# Fitting a nanobody to the helices of an Hpt domain

A surface that mixes oily side chains with acidic ones poses an awkward problem. Burying leucine and methionine is usually favorable, but stripping water from a nearby aspartate or glutamate is costly. Our target, an Hpt domain-containing protein from Gammaproteobacteria, presents this mixture on a mostly helical site.

The target: MPDSINTQMVNDLKELMEDDFSILLETFISDANARLEDLQSAITNNDAEQLKQVAHAFKGSSANLGASKLSEICFSLENLGRESKLENAPAIYAELATEYHAVREYFTSLL

The starting binder, a 113-residue nanobody: QVQLVESGGGLVQPGRSLRLSCAASGYDISDDIMAWYRQAPGKQRELVASIIGYGITNYADSVKGRFTISRDNGKNTVYLQMNSLKPEDTAVYYCNVFAVNYWGQGTQVTVSS

Predicted starting complex, target first:
Amino acid sequence: MPDSINTQMVNDLKELMEDDFSILLETFISDANARLEDLQSAITNNDAEQLKQVAHAFKGSSANLGASKLSEICFSLENLGRESKLENAPAIYAELATEYHAVREYFTSLL
Amino acid sequence: QVQLVESGGGLVQPGRSLRLSCAASGYDISDDIMAWYRQAPGKQRELVASIIGYGITNYADSVKGRFTISRDNGKNTVYLQMNSLKPEDTAVYYCNVFAVNYWGQGTQVTVSS
């Protein structure tokens, strides 16, 4: 599991939320899957504004669940969109996808 | 730089109410998961309430029905309304922002006859 997840706080939340915890994680995963598709489309279409906005949203939801490394990678993509430097975006997207799959595997193990 | 400042603690008799505030600066807490934890003497810190967005709240069984977490995004502040206080609620209360894992300094609540 990635060192970038605050597992103690996630476990605290799981115990507190009971059934609502599954809904929280399932919602995050569903949204994140869609955002990965949107990020790839933004890169393919050279759409810097969409890259910035989708990365910003993904950054926020990742941070809220203690996935700090995933959030930092999202921030890097957001900055590339802000600066219109999309030539570097495919490499950062690959890093994002790798980290997201690790985070998803961990969150799924808690369901 | 993020700072969280808790206030509103004090010494009260059982059955009374207190309202804790957690004011954030250097960070906009809108839409974040915010939590109240407490730590009694000699005990581990425990999560007592969380709020996600505007309407998803959860509470520890020991405080359900007595405590209410809420937020005022215009004041960048989270509250914990504590009713029907019991001696078992005596603790230092901390607020926390999950997104950045920042903690306040805590505010003491003492419930005693």

Every structure and outcome here is computed, and none has been checked by experiment. Each step makes one swap in the template, the best design so far. Residues are numbered sequentially along each chain, without an antibody scheme. At the outset, the nanobody has no reliable predicted placement on the target.

## Step 1: Position 50 in CDR2

When serine 50 to leucine is introduced into the template, predicted binding holds about steady. Leu50 rests against target Leu16, but that nonpolar contact brings no clear gain, so the starting design stays.

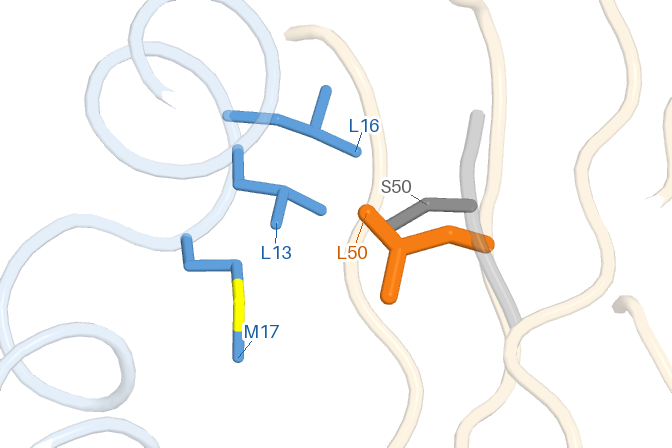
Serine 50 (gray) to leucine (orange), with target Leu13, Leu16 and Met17 in blue. In every panel, a dashed line is a polar contact in that particular model; only those that persist from model to model count as bonds in the text.

## Step 2: Position 53 in CDR2

The binder bearing glycine 53 to leucine is predicted to stick better than the template, and replaces it. Glycine has no side chain to offer, whereas leucine lies against target Ser61 and Asn64. The added bulk probably helps the loop settle in one place.

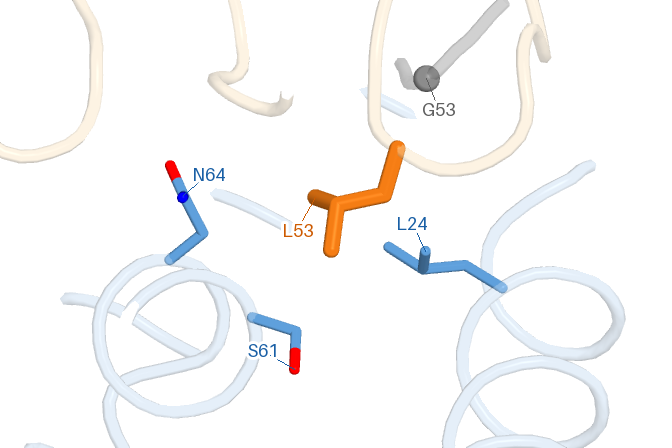
Glycine 53 to leucine near target Leu24, Ser61 and Asn64, with the old binder laid onto the new pose.

## Step 3: Position 58 in CDR2

The effect of asparagine 58 to arginine is improved predicted engagement, and the swap is kept. Asn58 hydrogen-bonds to the backbone of target Leu16. Arginine retains that bond, adds another to the Met17 backbone, leans on Met17 and forms salt bridges with target Glu18 and Asp20. Its long, positive side chain seems well matched to this acidic edge.

Elsewhere, binder Ala99 gains contact with target Asn64, while binder Ile33 and Ser50 ease away from target Leu13 and Leu16, respectively.

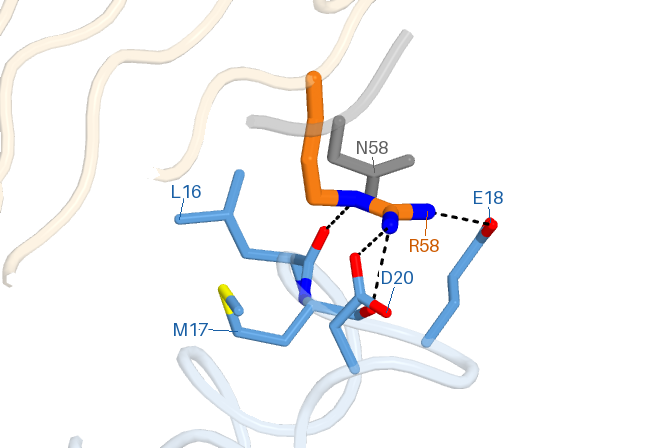
Asparagine 58 to arginine, with target Leu16, Met17, Glu18 and Asp20.

## Step 4: Position 33 in CDR1

Under isoleucine 33 to tyrosine, predicted affinity drops sharply. Ile33 touches target Asn64 and hydrogen-bonds to it through its own backbone. The tyrosine variant has no dependable pose, perhaps because the ring is too bulky for so close an approach. Isoleucine stays.

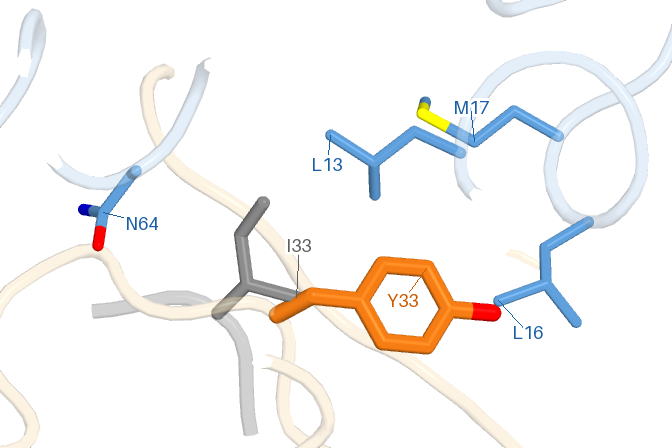
Isoleucine 33 to tyrosine, with target Leu13, Leu16, Met17 and Asn64.

## Step 5: Position 99 in CDR3

The alanine 99 to aspartate variant is a far worse predicted binder than the template and is dropped. Alanine's methyl group sits against target Asn64, but with aspartate the binder's placement becomes uncertain. A charge held so near the backbone may be hard to keep hydrated here.

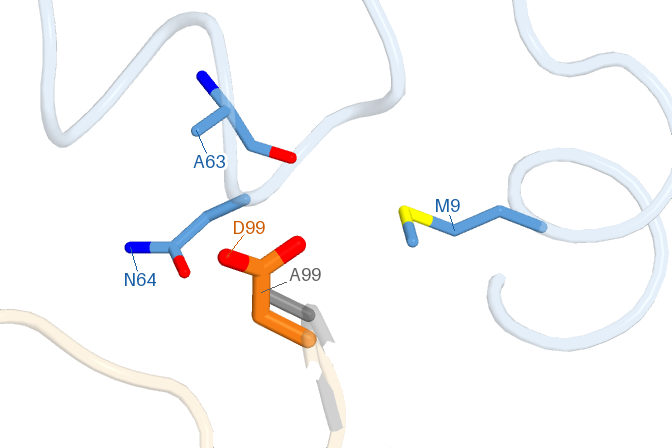
Alanine 99 to aspartate, with target Met9, Ala63 and Asn64.

## Step 6: Position 58 in CDR2

When arginine 58 to phenylalanine is introduced, predicted binding declines steeply. The ring can supply neither arginine's hydrogen bonds to the target backbone nor its salt bridges to Glu18 and Asp20. That likely explains why no convincing pose emerges, and Arg58 remains.

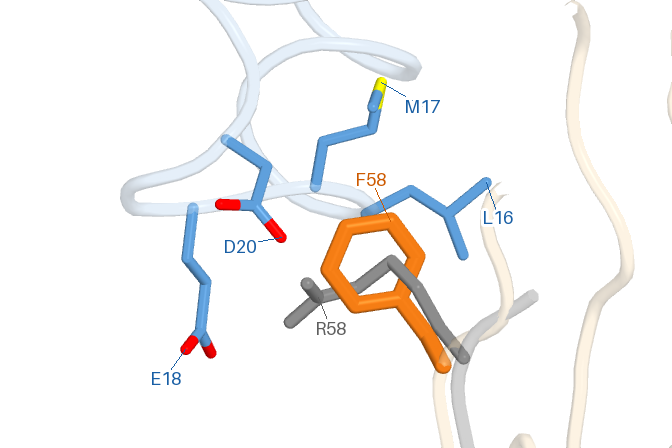
Arginine 58 to phenylalanine, with target Leu16, Met17, Glu18 and Asp20.

## Step 7: Position 54 in CDR2

The binder bearing tyrosine 54 to glutamate is expected to stick far worse than the template. Tyr54 spreads across target Leu24, Thr27, Phe28 and Asp31, while the variant cannot be placed reliably. Glutamate removes the broad ring and would bring negative charge toward target Asp31, and either change could hurt. Tyrosine is retained.

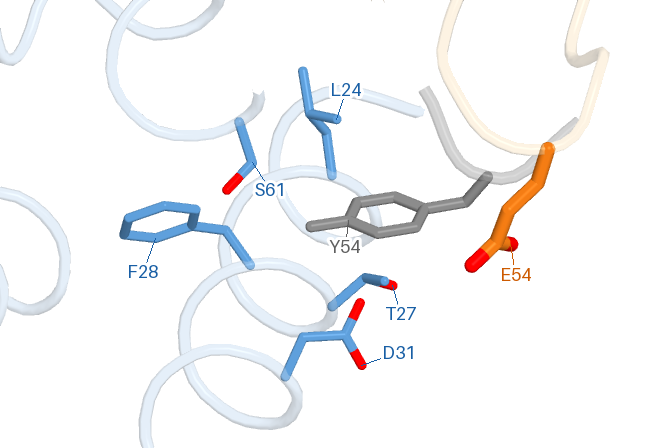
Tyrosine 54 to glutamate, with target Leu24, Thr27, Phe28 and Asp31.

## Step 8: Position 53 in CDR2

Swapping leucine 53 to alanine greatly reduces modelled engagement. In the template, Leu53 now nestles among target Leu24, Ser61, Asn64 and Leu65. A lone methyl group probably cannot fill that space, and the variant finds no settled pose. Leucine stays.

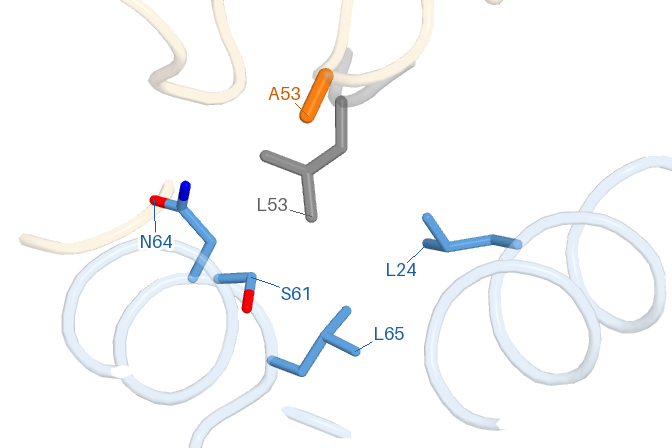
Leucine 53 to alanine, with target Leu24, Ser61, Asn64 and Leu65.

## Step 9: Position 56 in CDR2

Under isoleucine 56 to leucine, predicted affinity hardly moves, and the template is unchanged. Isoleucine presses against target Met17, which leucine only grazes. The exact branching of this nonpolar side chain appears to matter little.

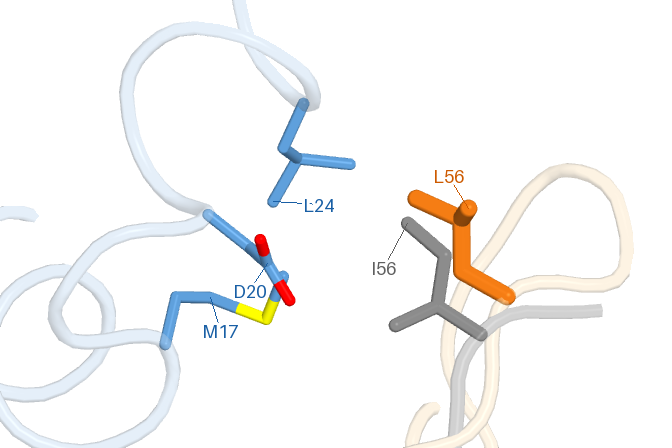
Isoleucine 56 to leucine, with target Met17, Asp20 and Leu24.

## Step 10: Position 52 in CDR2

The isoleucine 52 to valine variant is a better predicted binder and becomes the template. Isoleucine reaches target Leu16, Met17 and Leu24, while valine keeps only Met17. The contacts alone do not explain the gain, though a smaller side chain may let its neighbors seat more comfortably.

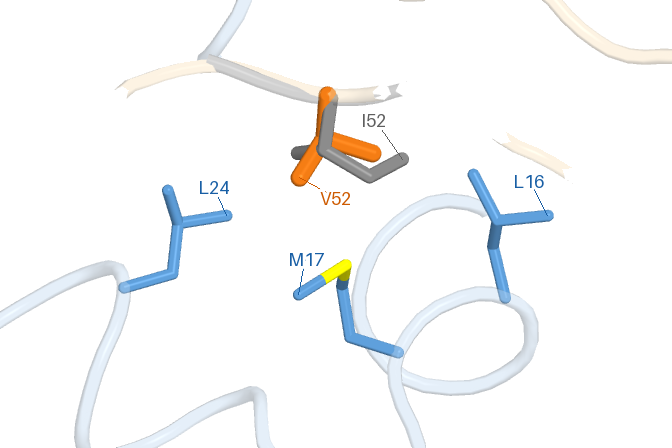
Isoleucine 52 to valine, with target Leu16, Met17 and Leu24.

## Step 11: Position 50 in CDR2

When serine 50 to leucine is introduced into the current template, predicted binding improves, and the swap is carried forward. Serine only brushes target Leu16, whereas leucine gives it a nonpolar partner. Binder Phe98 also gains contact with Leu16 as binder Leu47 loses it, and binder Ile33 regains target Leu13.

The same swap is neutral in step 1. Its value apparently depends on the swaps adopted since, which may hold the binder where leucine can help.

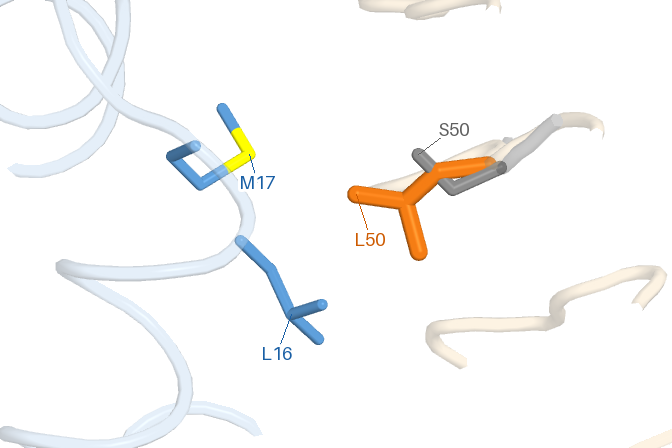
Serine 50 to leucine, with target Leu16 and Met17.

## Step 12: Position 54 in CDR2

The binder bearing tyrosine 54 to serine is predicted to stick far worse and is set aside. Without the ring that covers target Leu24, Thr27, Phe28 and Asp31, the pose is again uncertain. Because serine is uncharged, lost packing could account for both results at this position.

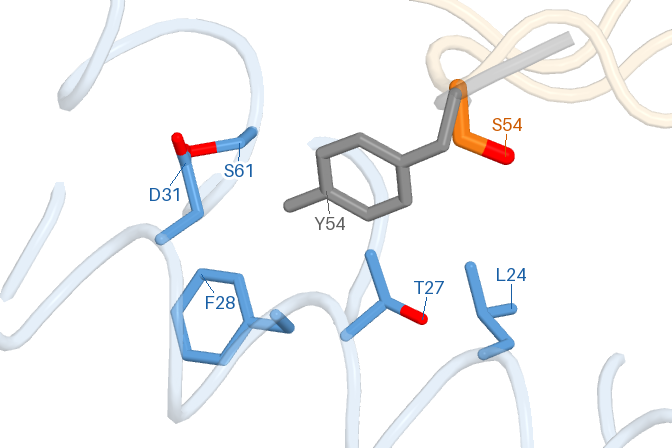
Tyrosine 54 to serine near target Leu24, Thr27, Phe28 and Asp31, with the variant laid onto the template's pose.

## Step 13: Position 98 in CDR3

The effect of phenylalanine 98 to methionine is reduced predicted engagement. Phe98 spans target Met9, Asp12, Leu13 and Leu16, and methionine keeps all but Met9. A flexible chain probably covers this helical face less fully than a flat ring, and phenylalanine stays.

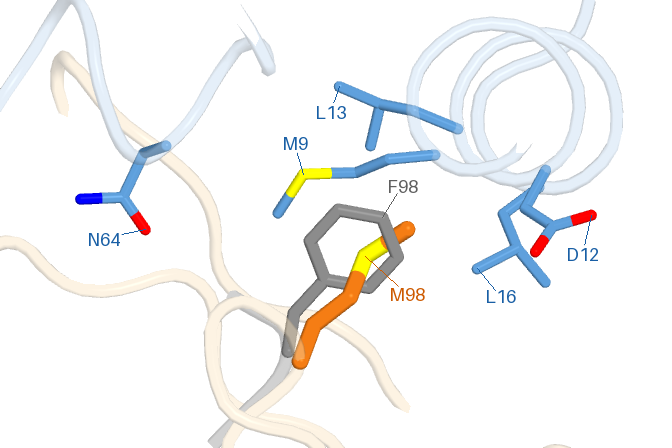
Phenylalanine 98 to methionine, with target Met9, Asp12, Leu13 and Leu16.

## Step 14: Position 52 in CDR2

Under valine 52 to tryptophan, computed affinity plunges. Valine tucks against target Met17, while tryptophan leaves the binder without a credible placement. Together with valine's advantage over isoleucine, this suggests that room is limited. The template keeps Val52.

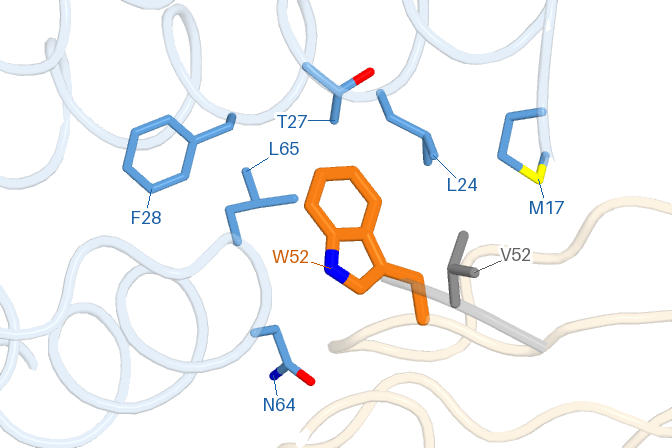
Valine 52 to tryptophan, with target Met17, Leu24, Thr27, Phe28, Asn64 and Leu65.

## Step 15: Position 98 in CDR3

The phenylalanine 98 to threonine variant is a far worse predicted binder and is discarded. Of the ring's contacts along the target helix, only a faint touch on Leu16 survives. Binder Ile33 also loses its packing and backbone hydrogen bond to target Asn64. The decline from phenylalanine through methionine to threonine suggests that this position needs a large nonpolar surface.

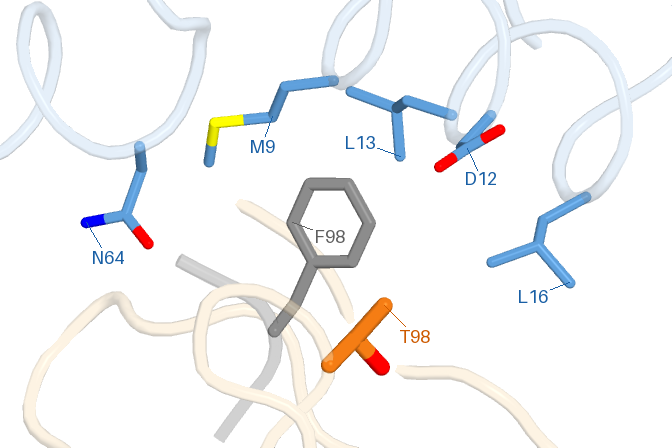
Phenylalanine 98 to threonine, with target Met9, Asp12, Leu13, Leu16 and Asn64.

## Step 16: Position 53 in CDR2

When leucine 53 to serine is introduced, predicted binding falls drastically. Leucine's fit among target Leu24, Ser61, Asn64 and Leu65 gives way to an unresolved pose. Polar serine and nonpolar alanine both fare badly, pointing to lost bulk as the likely cause. Leu53 remains.

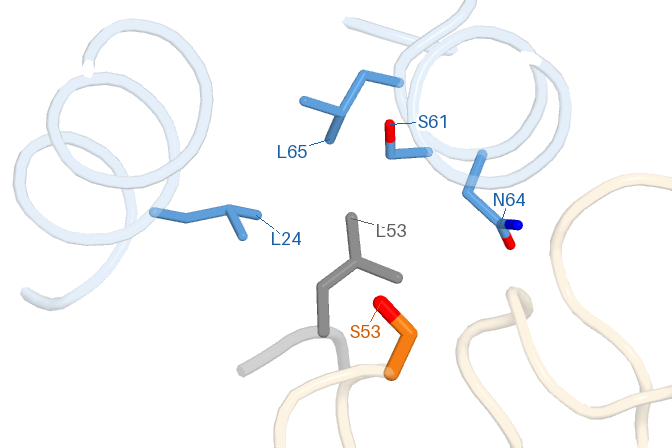
Leucine 53 to serine near target Leu24, Ser61, Asn64 and Leu65, with the variant laid onto the template's pose.

## Step 17: Position 99 in CDR3

The binder bearing alanine 99 to glutamate is expected to stick about as well as the template, which keeps alanine. Ala99 by now only skims target Met9 and Asn64, while glutamate lies against target Ala63. Its extra reach may keep the charge in water more easily than aspartate can. The template has also changed since step 5, however, so length may not be the reason.

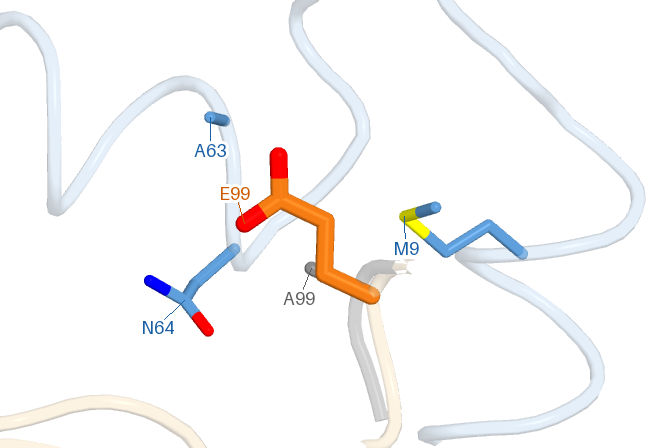
Alanine 99 to glutamate, with target Met9, Ala63 and Asn64.

## Step 18: Position 33 in CDR1

Swapping isoleucine 33 to serine reduces predicted engagement, so isoleucine stays. Ile33 fits against target Leu13 and Asn64, with a backbone hydrogen bond to the latter, but serine scarcely reaches either. Binder Arg58 also loses its salt bridge to target Asp20.

The binder's own Asp31 gains a backbone hydrogen bond to target Asn64, and binder Val52 meets target Leu24, apparently without making up the loss. With tyrosine also disfavored, a medium-sized nonpolar residue seems the best fit.

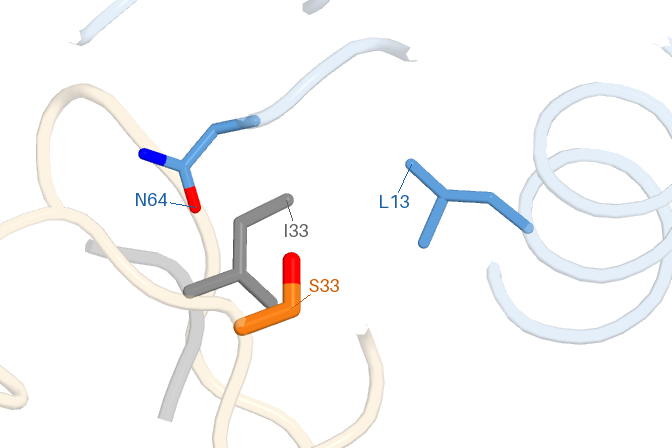
Isoleucine 33 to serine, with target Leu13 and Asn64.

## The resulting design

The best design overall is the template from step 11: QVQLVESGGGLVQPGRSLRLSCAASGYDISDDIMAWYRQAPGKQRELVALIVLYGITRYADSVKGRFTISRDNGKNTVYLQMNSLKPEDTAVYYCNVFAVNYWGQGTQVTVSS

It combines serine 50 to leucine, isoleucine 52 to valine, glycine 53 to leucine and asparagine 58 to arginine, all in CDR2. Its predicted binding is far better than that of the starting design, and its interface is modelled with confidence.

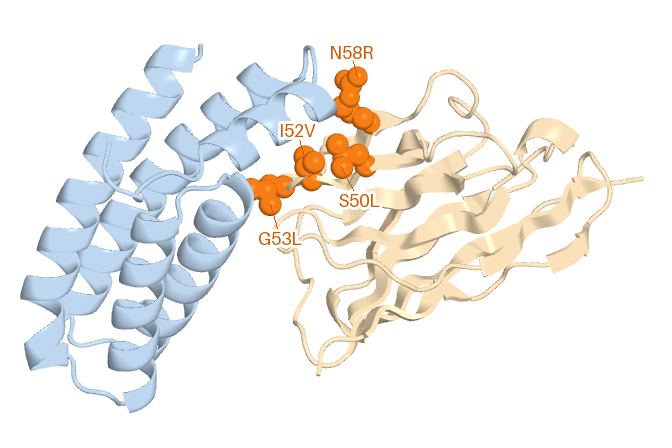
The final complex, with the target pale blue, the binder pale orange and the side chains that differ from the start as orange spheres.

## What this target wants from a binder

The predictions favor broad nonpolar coverage of the helices. Binder Leu53 supplies bulk between target Leu24 and Leu65. Aromatic rings serve two further patches, with binder Tyr54 over target Leu24, Thr27, Phe28 and Asp31, and binder Phe98 over target Met9, Asp12, Leu13 and Leu16. Once the binder is seated, leucine at 50 suits target Leu16, and compact valine at 52 suits target Met17.

They also favor specific polar partners. Binder Arg58 pairs with target Glu18 and Asp20 and hydrogen-bonds to the neighboring backbone. Target Asn64 forms hydrogen bonds with binder Asp32 and the backbone of Ile33, whose medium-sized nonpolar side chain reaches target Leu13.

There is some latitude, since binder position 56 accepts leucine and 99 accepts glutamate in the templates tested. The predictions argue against small residues at 53, replacing the rings at 54 or 98, trading Arg58 for a nonpolar ring, bulky aromatics at 33 or 52, serine at 33 and aspartate at 99.